# Shaping a helical minibinder against a TfoX N-terminal domain

The binding site on this TfoX N-terminal domain-containing protein from Alphaproteobacteria poses a problem of mixed chemistry. Its strands and loops display methionines and aromatic rings beside hydroxyl groups and charges. A binder must cover the oily surface while compensating any polar group that it takes out of water.

Target sequence: MTASRDFTAFVQELFAPLGGVAVRPMFGGAGVYSRGVMFALIDDDTLYLKADAESKKAFEARGCEPFVYDGKGKPVQMSYWKMPPELVDDADEAVKWAQTALSIARAEKAATPPPSRRVTLGAARRHR

Starting binder, 63 residues: SNEVKRQMDKFVEDMDKANREQQIRLVEEFVAYLQRAERAGAPPREVMFGFDLARGYKNQLAQ

Structure prediction before any mutation:
């Protein structure tokens, strides 16, 4: 576990405006949720925000790095990026970045509902 | 206690050894596993993280 009590409390306070914020232990760190949707994670008291191909450009412009999952194989870059450290001094801006992360996380969750995979009779018209 | 983590670690290991066609199938199987685990009550935070991992591979394979 590498999400200290003090850092967890800081993250909860920082993102409180999102509503329904929870930080819960997960693997070797913690997941950060708003109303049950994970939009960030904590590893080694470092905060990473969910990003997509477009939003990650803002992280890259600030010299921030993605979170890397270190499993049994080759390390894998994930779709979470270190929040720019300067945002800890600008809570309104930090919340804006978190709102974007939450929007991306919600969209991804909605796009992959398990039992309602759209198996249609028109599948033959897909290009391969 | 961390069955989802064990399956994620196995999935990453298998992906590292697989060719592209095998990788496509492995991703599909892992997503199916995650869906079953979710229905079976696996911790939502672990399942959500697993879906994020699978999506990352899907995006790479789509190139």
């Amino acid at each position: 576990m590498t999400a200290s009590r003090d850092f967890t409390a800081f993250v909860q306070e920082l993102f409180a405006p999102l509503g329904g914020v929870a930080v819960r232990p997960m693997f070797g760190g913690a997941g950060v949720y708003s109303r049950g949707v994970m939009f960030a994670l904590i590893d080694d008291d470092t905060l990473y925000l969910k990003a997509d191909a477009e939003s990650k450009k803002a992280f890259e412009a600030r010299g921030c790095e993605p979170f890397v999952y270190d499993g049994k194989g080759k390390p894998v870059q994930m779709s979470y990026w270190k929040m720019p450290p300067e945002l800890v001094d600008d809570a309104d801006e930090a919340v804006k970045w978190a709102q974007t992360a939450l929007s991306i996380a919600r969209a991804e969750k909605a796009a992959t509902p398990p039992p309602s995979r759209r198996v249609t009779l028109g599948a033959a018209r897909r290009h391969r | 206690s961390n069955e989802v983590k064990r399956q994620m670690d196995k999935f990453v290991e298998d992906m590292d050894k697989a060719n592209r066609e095998q990788q496509i199938r492995l991703v599909e199987e892992f997503v199916a596993y995650l869906q079953r685990a979710e229905r079976a009550g696996a911790p939502p935070r672990e399942v959500m993280f697993g879906f994020d991992l699978a999506r990352g591979y899907k995006n790479q394979l789509a190139q």

All structures and effects on binding described here come from computation rather than experiment.

At the start, binder helix 1 lies against target F27 and the loop from Y69 to V76. Binder helix 3 meets target M26, Y33 and M78, among others, and forms salt bridges with target K50 and E108. Each candidate makes one mutation in the working design, the best sequence so far, and is compared with it.

## 1. M48D

The M48D variant is predicted to bind the target more avidly than the starting design. In binder helix 3, methionine rests against target Y33, whereas aspartate forms a hydrogen bond with it. Pairing the tyrosine hydroxyl with an acceptor plausibly explains the gain. M48D enters the working design.

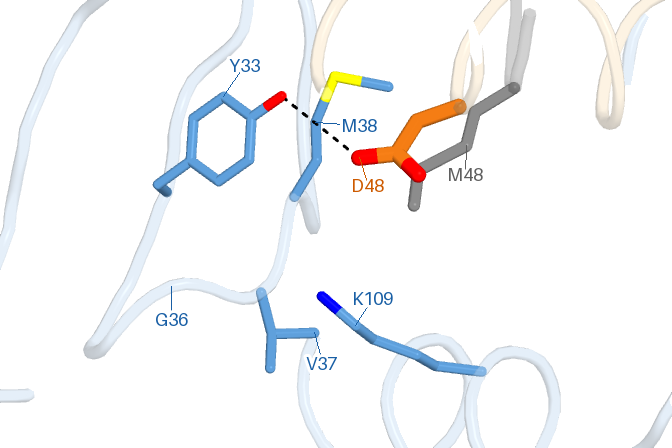
M48D near target Y33 and M38, with the old side chain in gray, the new one in orange and target residues in blue. Only one of the repeated predictions is pictured each time, with dashes for its possible hydrogen bonds; a bond that most other predictions lack is treated as absent in the text.

## 2. L53F

L53F is predicted to weaken affinity for the target. The helix 3 leucine nestles against target Y69, V76 and M78. A rigid ring may be too bulky here, but this candidate yields no reliable bound structure in which to check the idea. Leucine stays.

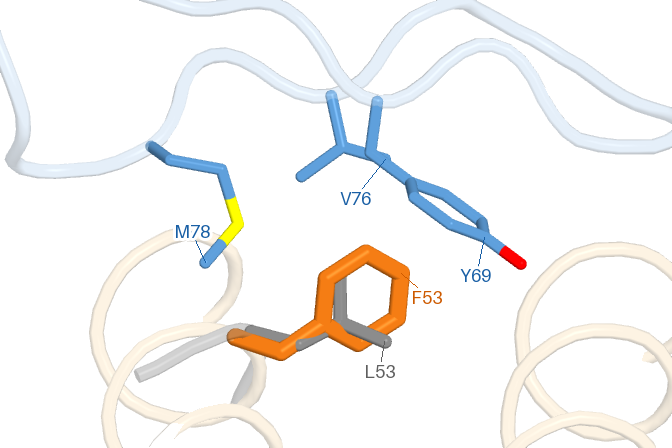
L53F beside target Y69, V76 and M78.

## 3. V27M

With V27M, computed affinity roughly matches that of the working design. Neither side chain at this helix 2 position keeps in contact with the target. A salt bridge appears elsewhere, between binder D16 and target K74, without evident benefit, and valine is kept.

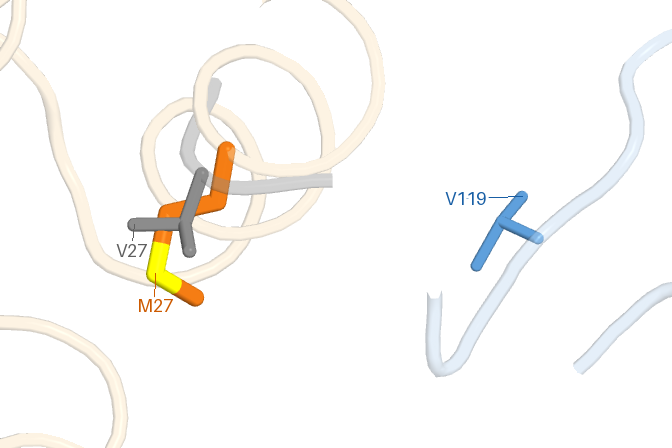
V27M shown with target V119.

## 4. G56V

The G56V variant is expected to engage the target far more strongly than the working design does. Glycine in helix 3 only grazes target V76 and Q77, while valine packs against target M78. Added hydrophobic burial probably helps, and replacing a flexible glycine may also steady the helix. G56V is carried forward with M48D.

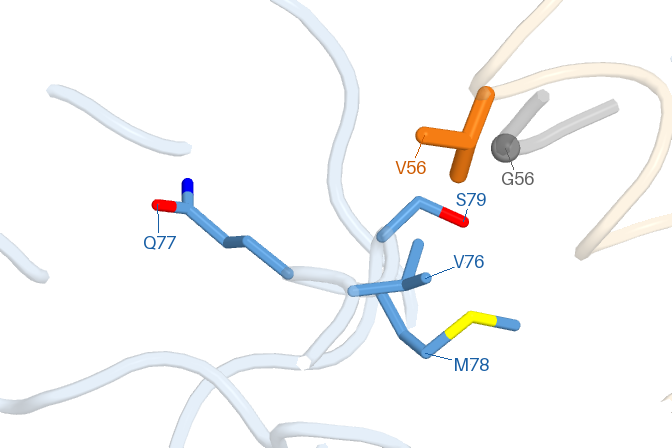
G56V near target V76, Q77 and M78.

## 5. F49L

What F49L does, in the prediction, is reduce binding. From helix 3, phenylalanine reaches into a hydrophobic cluster of target M26, F27, L41, F67, Y69 and M78. Leucine retains the methionines and F27 but loses the rest, suggesting that it is too small to fill the space. The mutation is dropped.

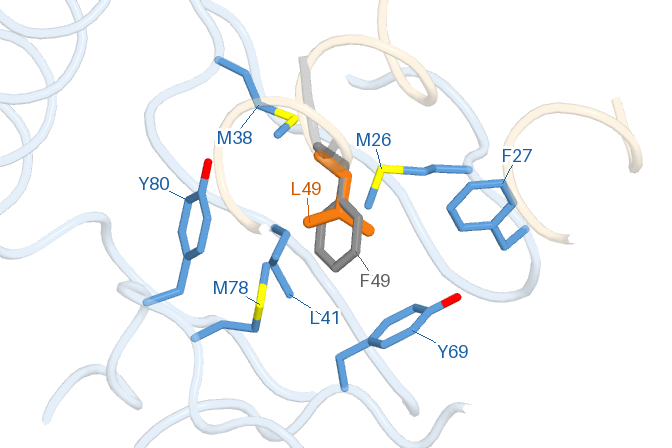
F49L among target M26, F27, L41, Y69 and M78.

## 6. D48W

The modelled outcome of D48W is a loss of binding strength. Tryptophan preserves the aspartate's contact with target M38 and extends to target E108 and K109, but gives up the hydrogen bond to Y33. The extra surface apparently fails to repay that loss, so aspartate remains.

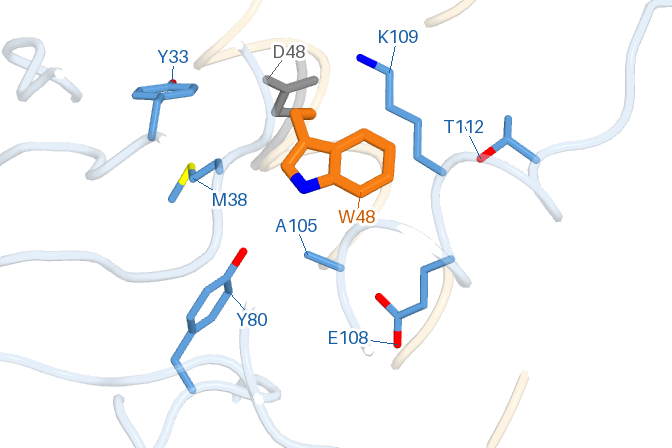
D48W with target Y33, M38, E108 and K109.

## 7. R45H

The R45H variant is expected to bind about as well as the working design. At this helix 3 position, histidine reproduces arginine's packing against target R24, M26 and Y33 and its hydrogen bond to the target P25 backbone. The bond from the binder backbone to Y33 also survives. Matching contacts fit the matching result, and the mutation is not adopted.

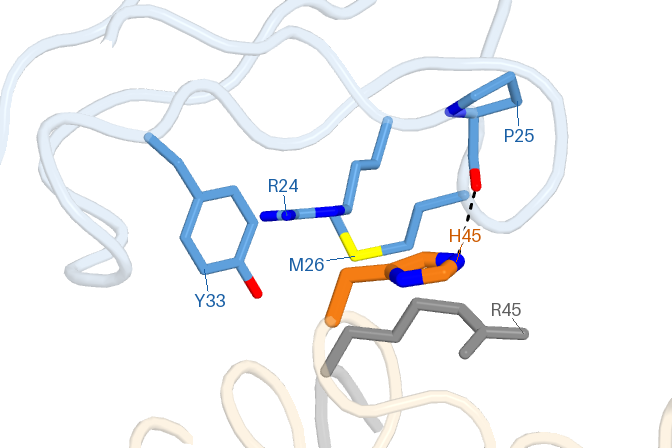
R45H beside target R24, P25, M26 and Y33.

## 8. D16E

D16E leaves predicted affinity essentially as it is. From helix 1, either acid touches target G73 and K74 and hydrogen bonds to the K74 backbone, so the loop seems to tolerate the extra methylene. Binder V12 loses contact with target Y69 at no apparent cost. Aspartate is retained.

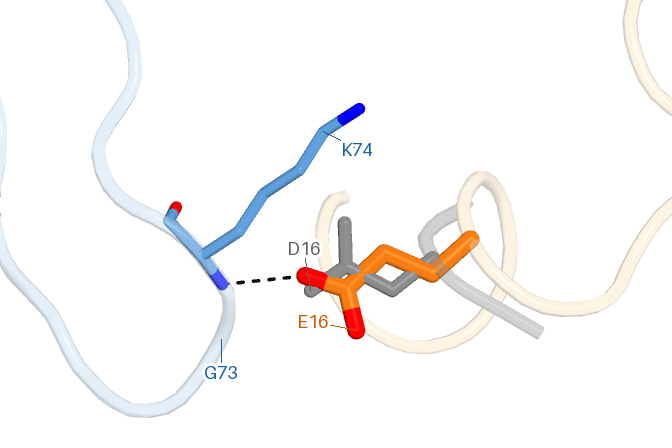
D16E next to target G73 and K74.

## 9. R45Y

With R45Y, modelled affinity is about level with that of the working design. Tyrosine still lies against target R24, M26 and Y33, but the hydrogen bonds from this position to P25 and Y33 disappear. New packing between binder D48 and target Y33 may compensate, or those bonds may contribute little. The working design is unchanged.

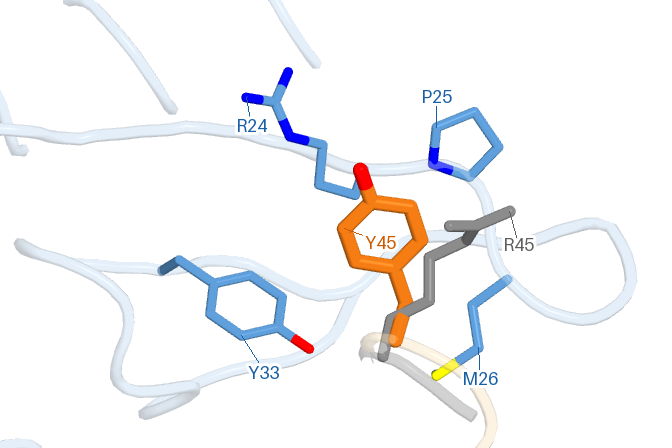
R45Y near target R24, P25, M26 and Y33.

## 10. D16A

The D16A variant is expected to engage the target about as strongly as the working design does. Alanine gives up the contacts with target G73 and K74, including the hydrogen bond. That bond may be worth little because water can serve the loop backbone equally well. The mutation is not kept.

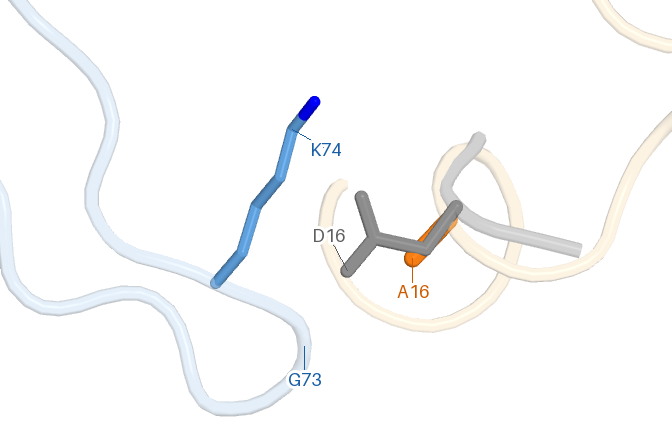
D16A beside target G73 and K74.

## 11. F49Q

The computed effect of F49Q is to reduce binding sharply. Of the target cluster around the phenylalanine, glutamine touches only M26, and binder R45 also loses its packing and backbone hydrogen bond with target Y33. A polar amide appears poorly suited to this oily hollow. Phenylalanine stays.

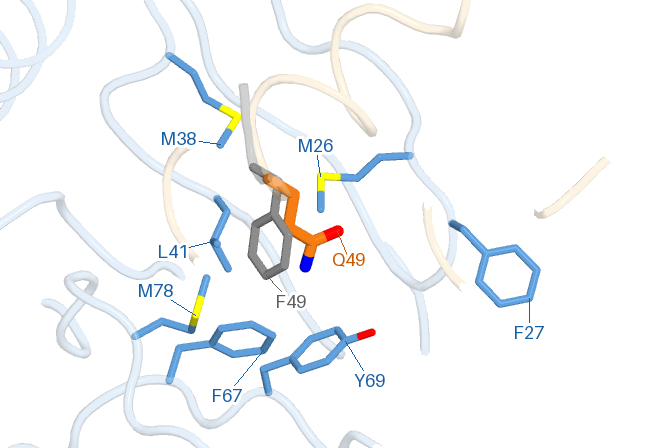
F49Q among target M26, F27, F67, Y69 and M78.

## 12. Q35N

The predicted outcome of Q35N is no real change in binding. The helix 2 glutamine merely brushes target P113, P114 and S116, and the shorter asparagine makes no lasting contact. There is probably little here to lose, and glutamine is kept.

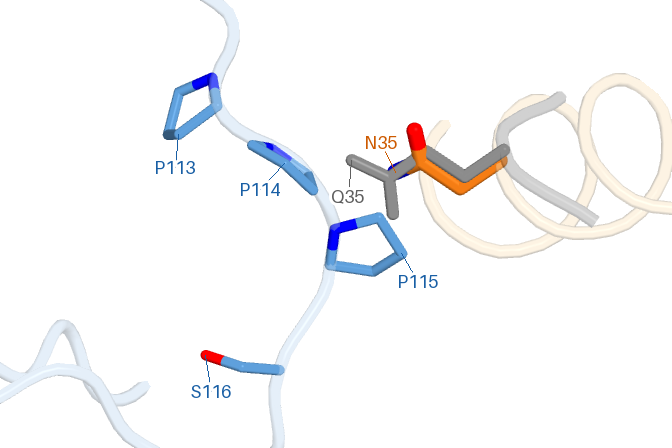
Q35N near target P113, P114 and S116.

## 13. F49Y

The F49Y variant is predicted to bind less avidly than the working design. Tyrosine touches the same target residues as phenylalanine, so the contacts alone do not explain the decline. One possibility is the cost of burying a hydroxyl group without a hydrogen bond partner. The candidate is set aside.

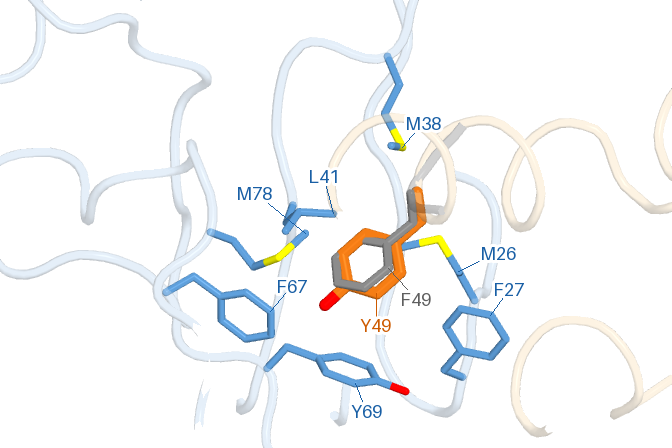
F49Y among target M26, F27, L41, F67, Y69 and M78.

## 14. D48L

D48L is predicted to weaken affinity greatly. Leucine only skims target Y33, G36 and M38. The aspartate's hydrogen bond to Y33 is gone, as is the one from the binder R45 backbone. Methionine, tryptophan and leucine all fall short of aspartate, which suggests that target Y33 favors a polar partner here. Binder D48 is retained.

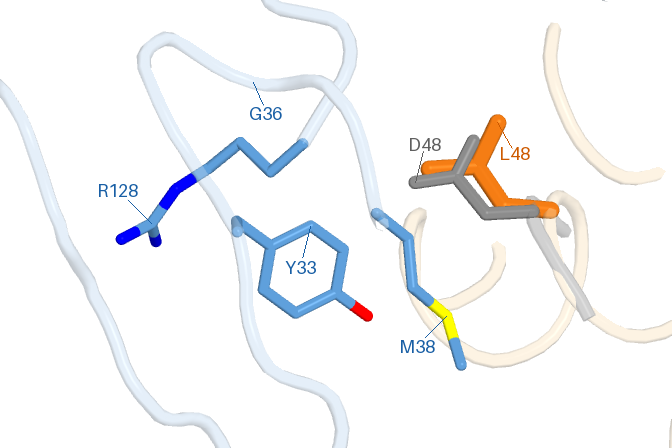
D48L beside target Y33, G36 and M38.

## 15. V56L

With V56L, computed affinity falls far below that of the working design. Although larger than valine, leucine loses the packing against target M78 and, like glycine, hardly reaches target V76 and Q77. Leucine forms helices readily, so valine's advantage probably owes more to its compact, branched shape than to helix stability. Valine stays.

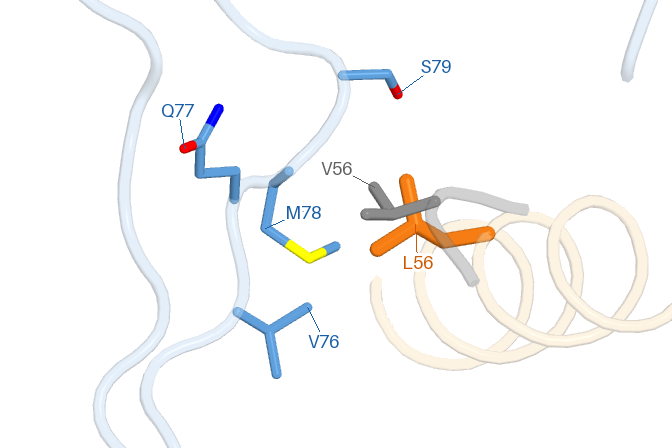
V56L near target V76, Q77 and M78.

## 16. R39A

The R39A variant is expected to hold the target about as strongly as the working design does. Arginine in helix 2 leans on target P115, whereas alanine has no persistent partner. This peripheral contact seems dispensable, but removing it brings no gain, so arginine remains.

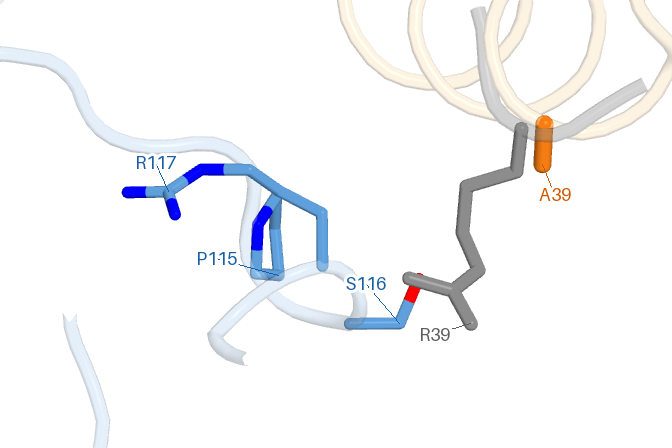
R39A with target P115, S116 and R117.

## 17. V12Y

What V12Y does, as modelled, is reduce binding. Valine in helix 1 fits against target Y69, G73 and V76. Tyrosine keeps these partners, adds target G71 and K74, and hydrogen bonds to the backbones of G71, G73 and K74. Binder L53 and V56 also gain packing, against target Y69 and V76 respectively. These richer contacts do not account for the loss, though straining the loop or stripping its water might. Valine is kept.

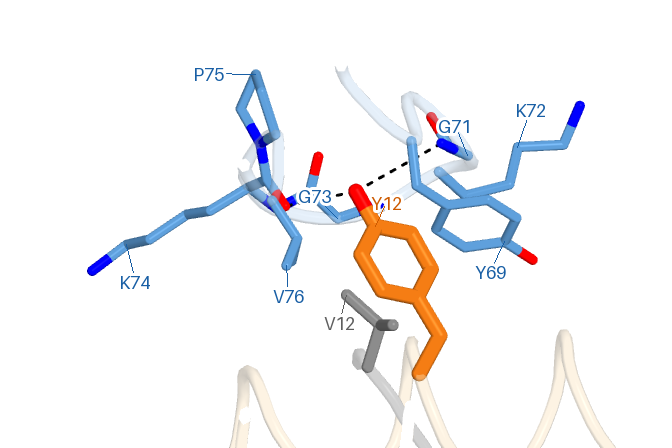
V12Y against target Y69, G71, G73, K74 and V76.

## 18. F49T

The predicted outcome of F49T is a large loss of binding strength. In place of the ring's extensive packing, threonine makes only glancing contact with target M26, M38 and M78. Short and partly polar, it presumably leaves the hollow unfilled. The working design keeps phenylalanine.

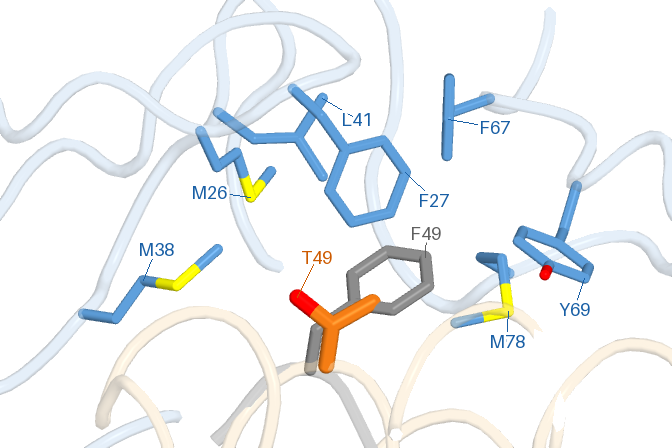
F49T among target M26, F27, M38 and M78.

## 19. R45A

The R45A variant is expected to bind more avidly than the working design. Alanine loses contact with target R24 and P25, yet keeps the packing against M26 and Y33 and the backbone hydrogen bond to Y33. Binder P44 now touches target R24 and makes its own backbone hydrogen bond to Y33, while binder E46 gains target M26.

Histidine and tyrosine bring no gain here, so small size is a likelier cause than removal of charge: it may let the start of helix 3 settle against the target. R45A is adopted.

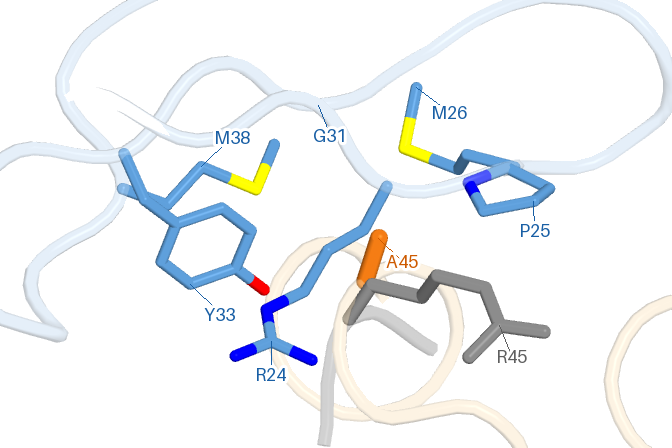
R45A beside target R24, P25, M26 and Y33.

## The resulting design and what the target wants

The best design overall combines R45A, M48D and G56V. It is predicted to bind far more strongly than the starting binder, and its interface is modelled with confidence.

Final sequence: SNEVKRQMDKFVEDMDKANREQQIRLVEEFVAYLQRAERAGAPPAEVDFGFDLARVYKNQLAQ

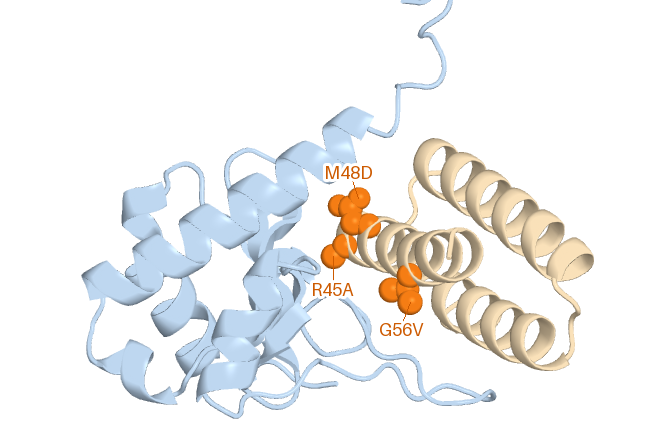
The whole final complex, with the target in pale blue, the binder in pale orange and side chains that differ from the start as orange spheres.

The predictions favor an interface carried mainly by binder helix 3. They call for phenylalanine at position 49 to fill the hydrophobic cluster, compact valine at 56 against target M78, and leucine rather than phenylalanine at 53. Near target Y33, they favor a short hydrogen bond acceptor, aspartate, at binder position 48 and a small alanine at 45. Binder D52 and R55 form salt bridges with target K50 and E108, although no candidate tests their worth.

On helix 1, valine is preferred to tyrosine at position 12, while the mutations tried at binder positions 16, 27, 35 and 39 make little predicted difference. The choices to avoid are smaller or more polar side chains at 49, hydrophobic ones at 48, glycine or leucine at 56, and aromatic bulk at 12 or 53.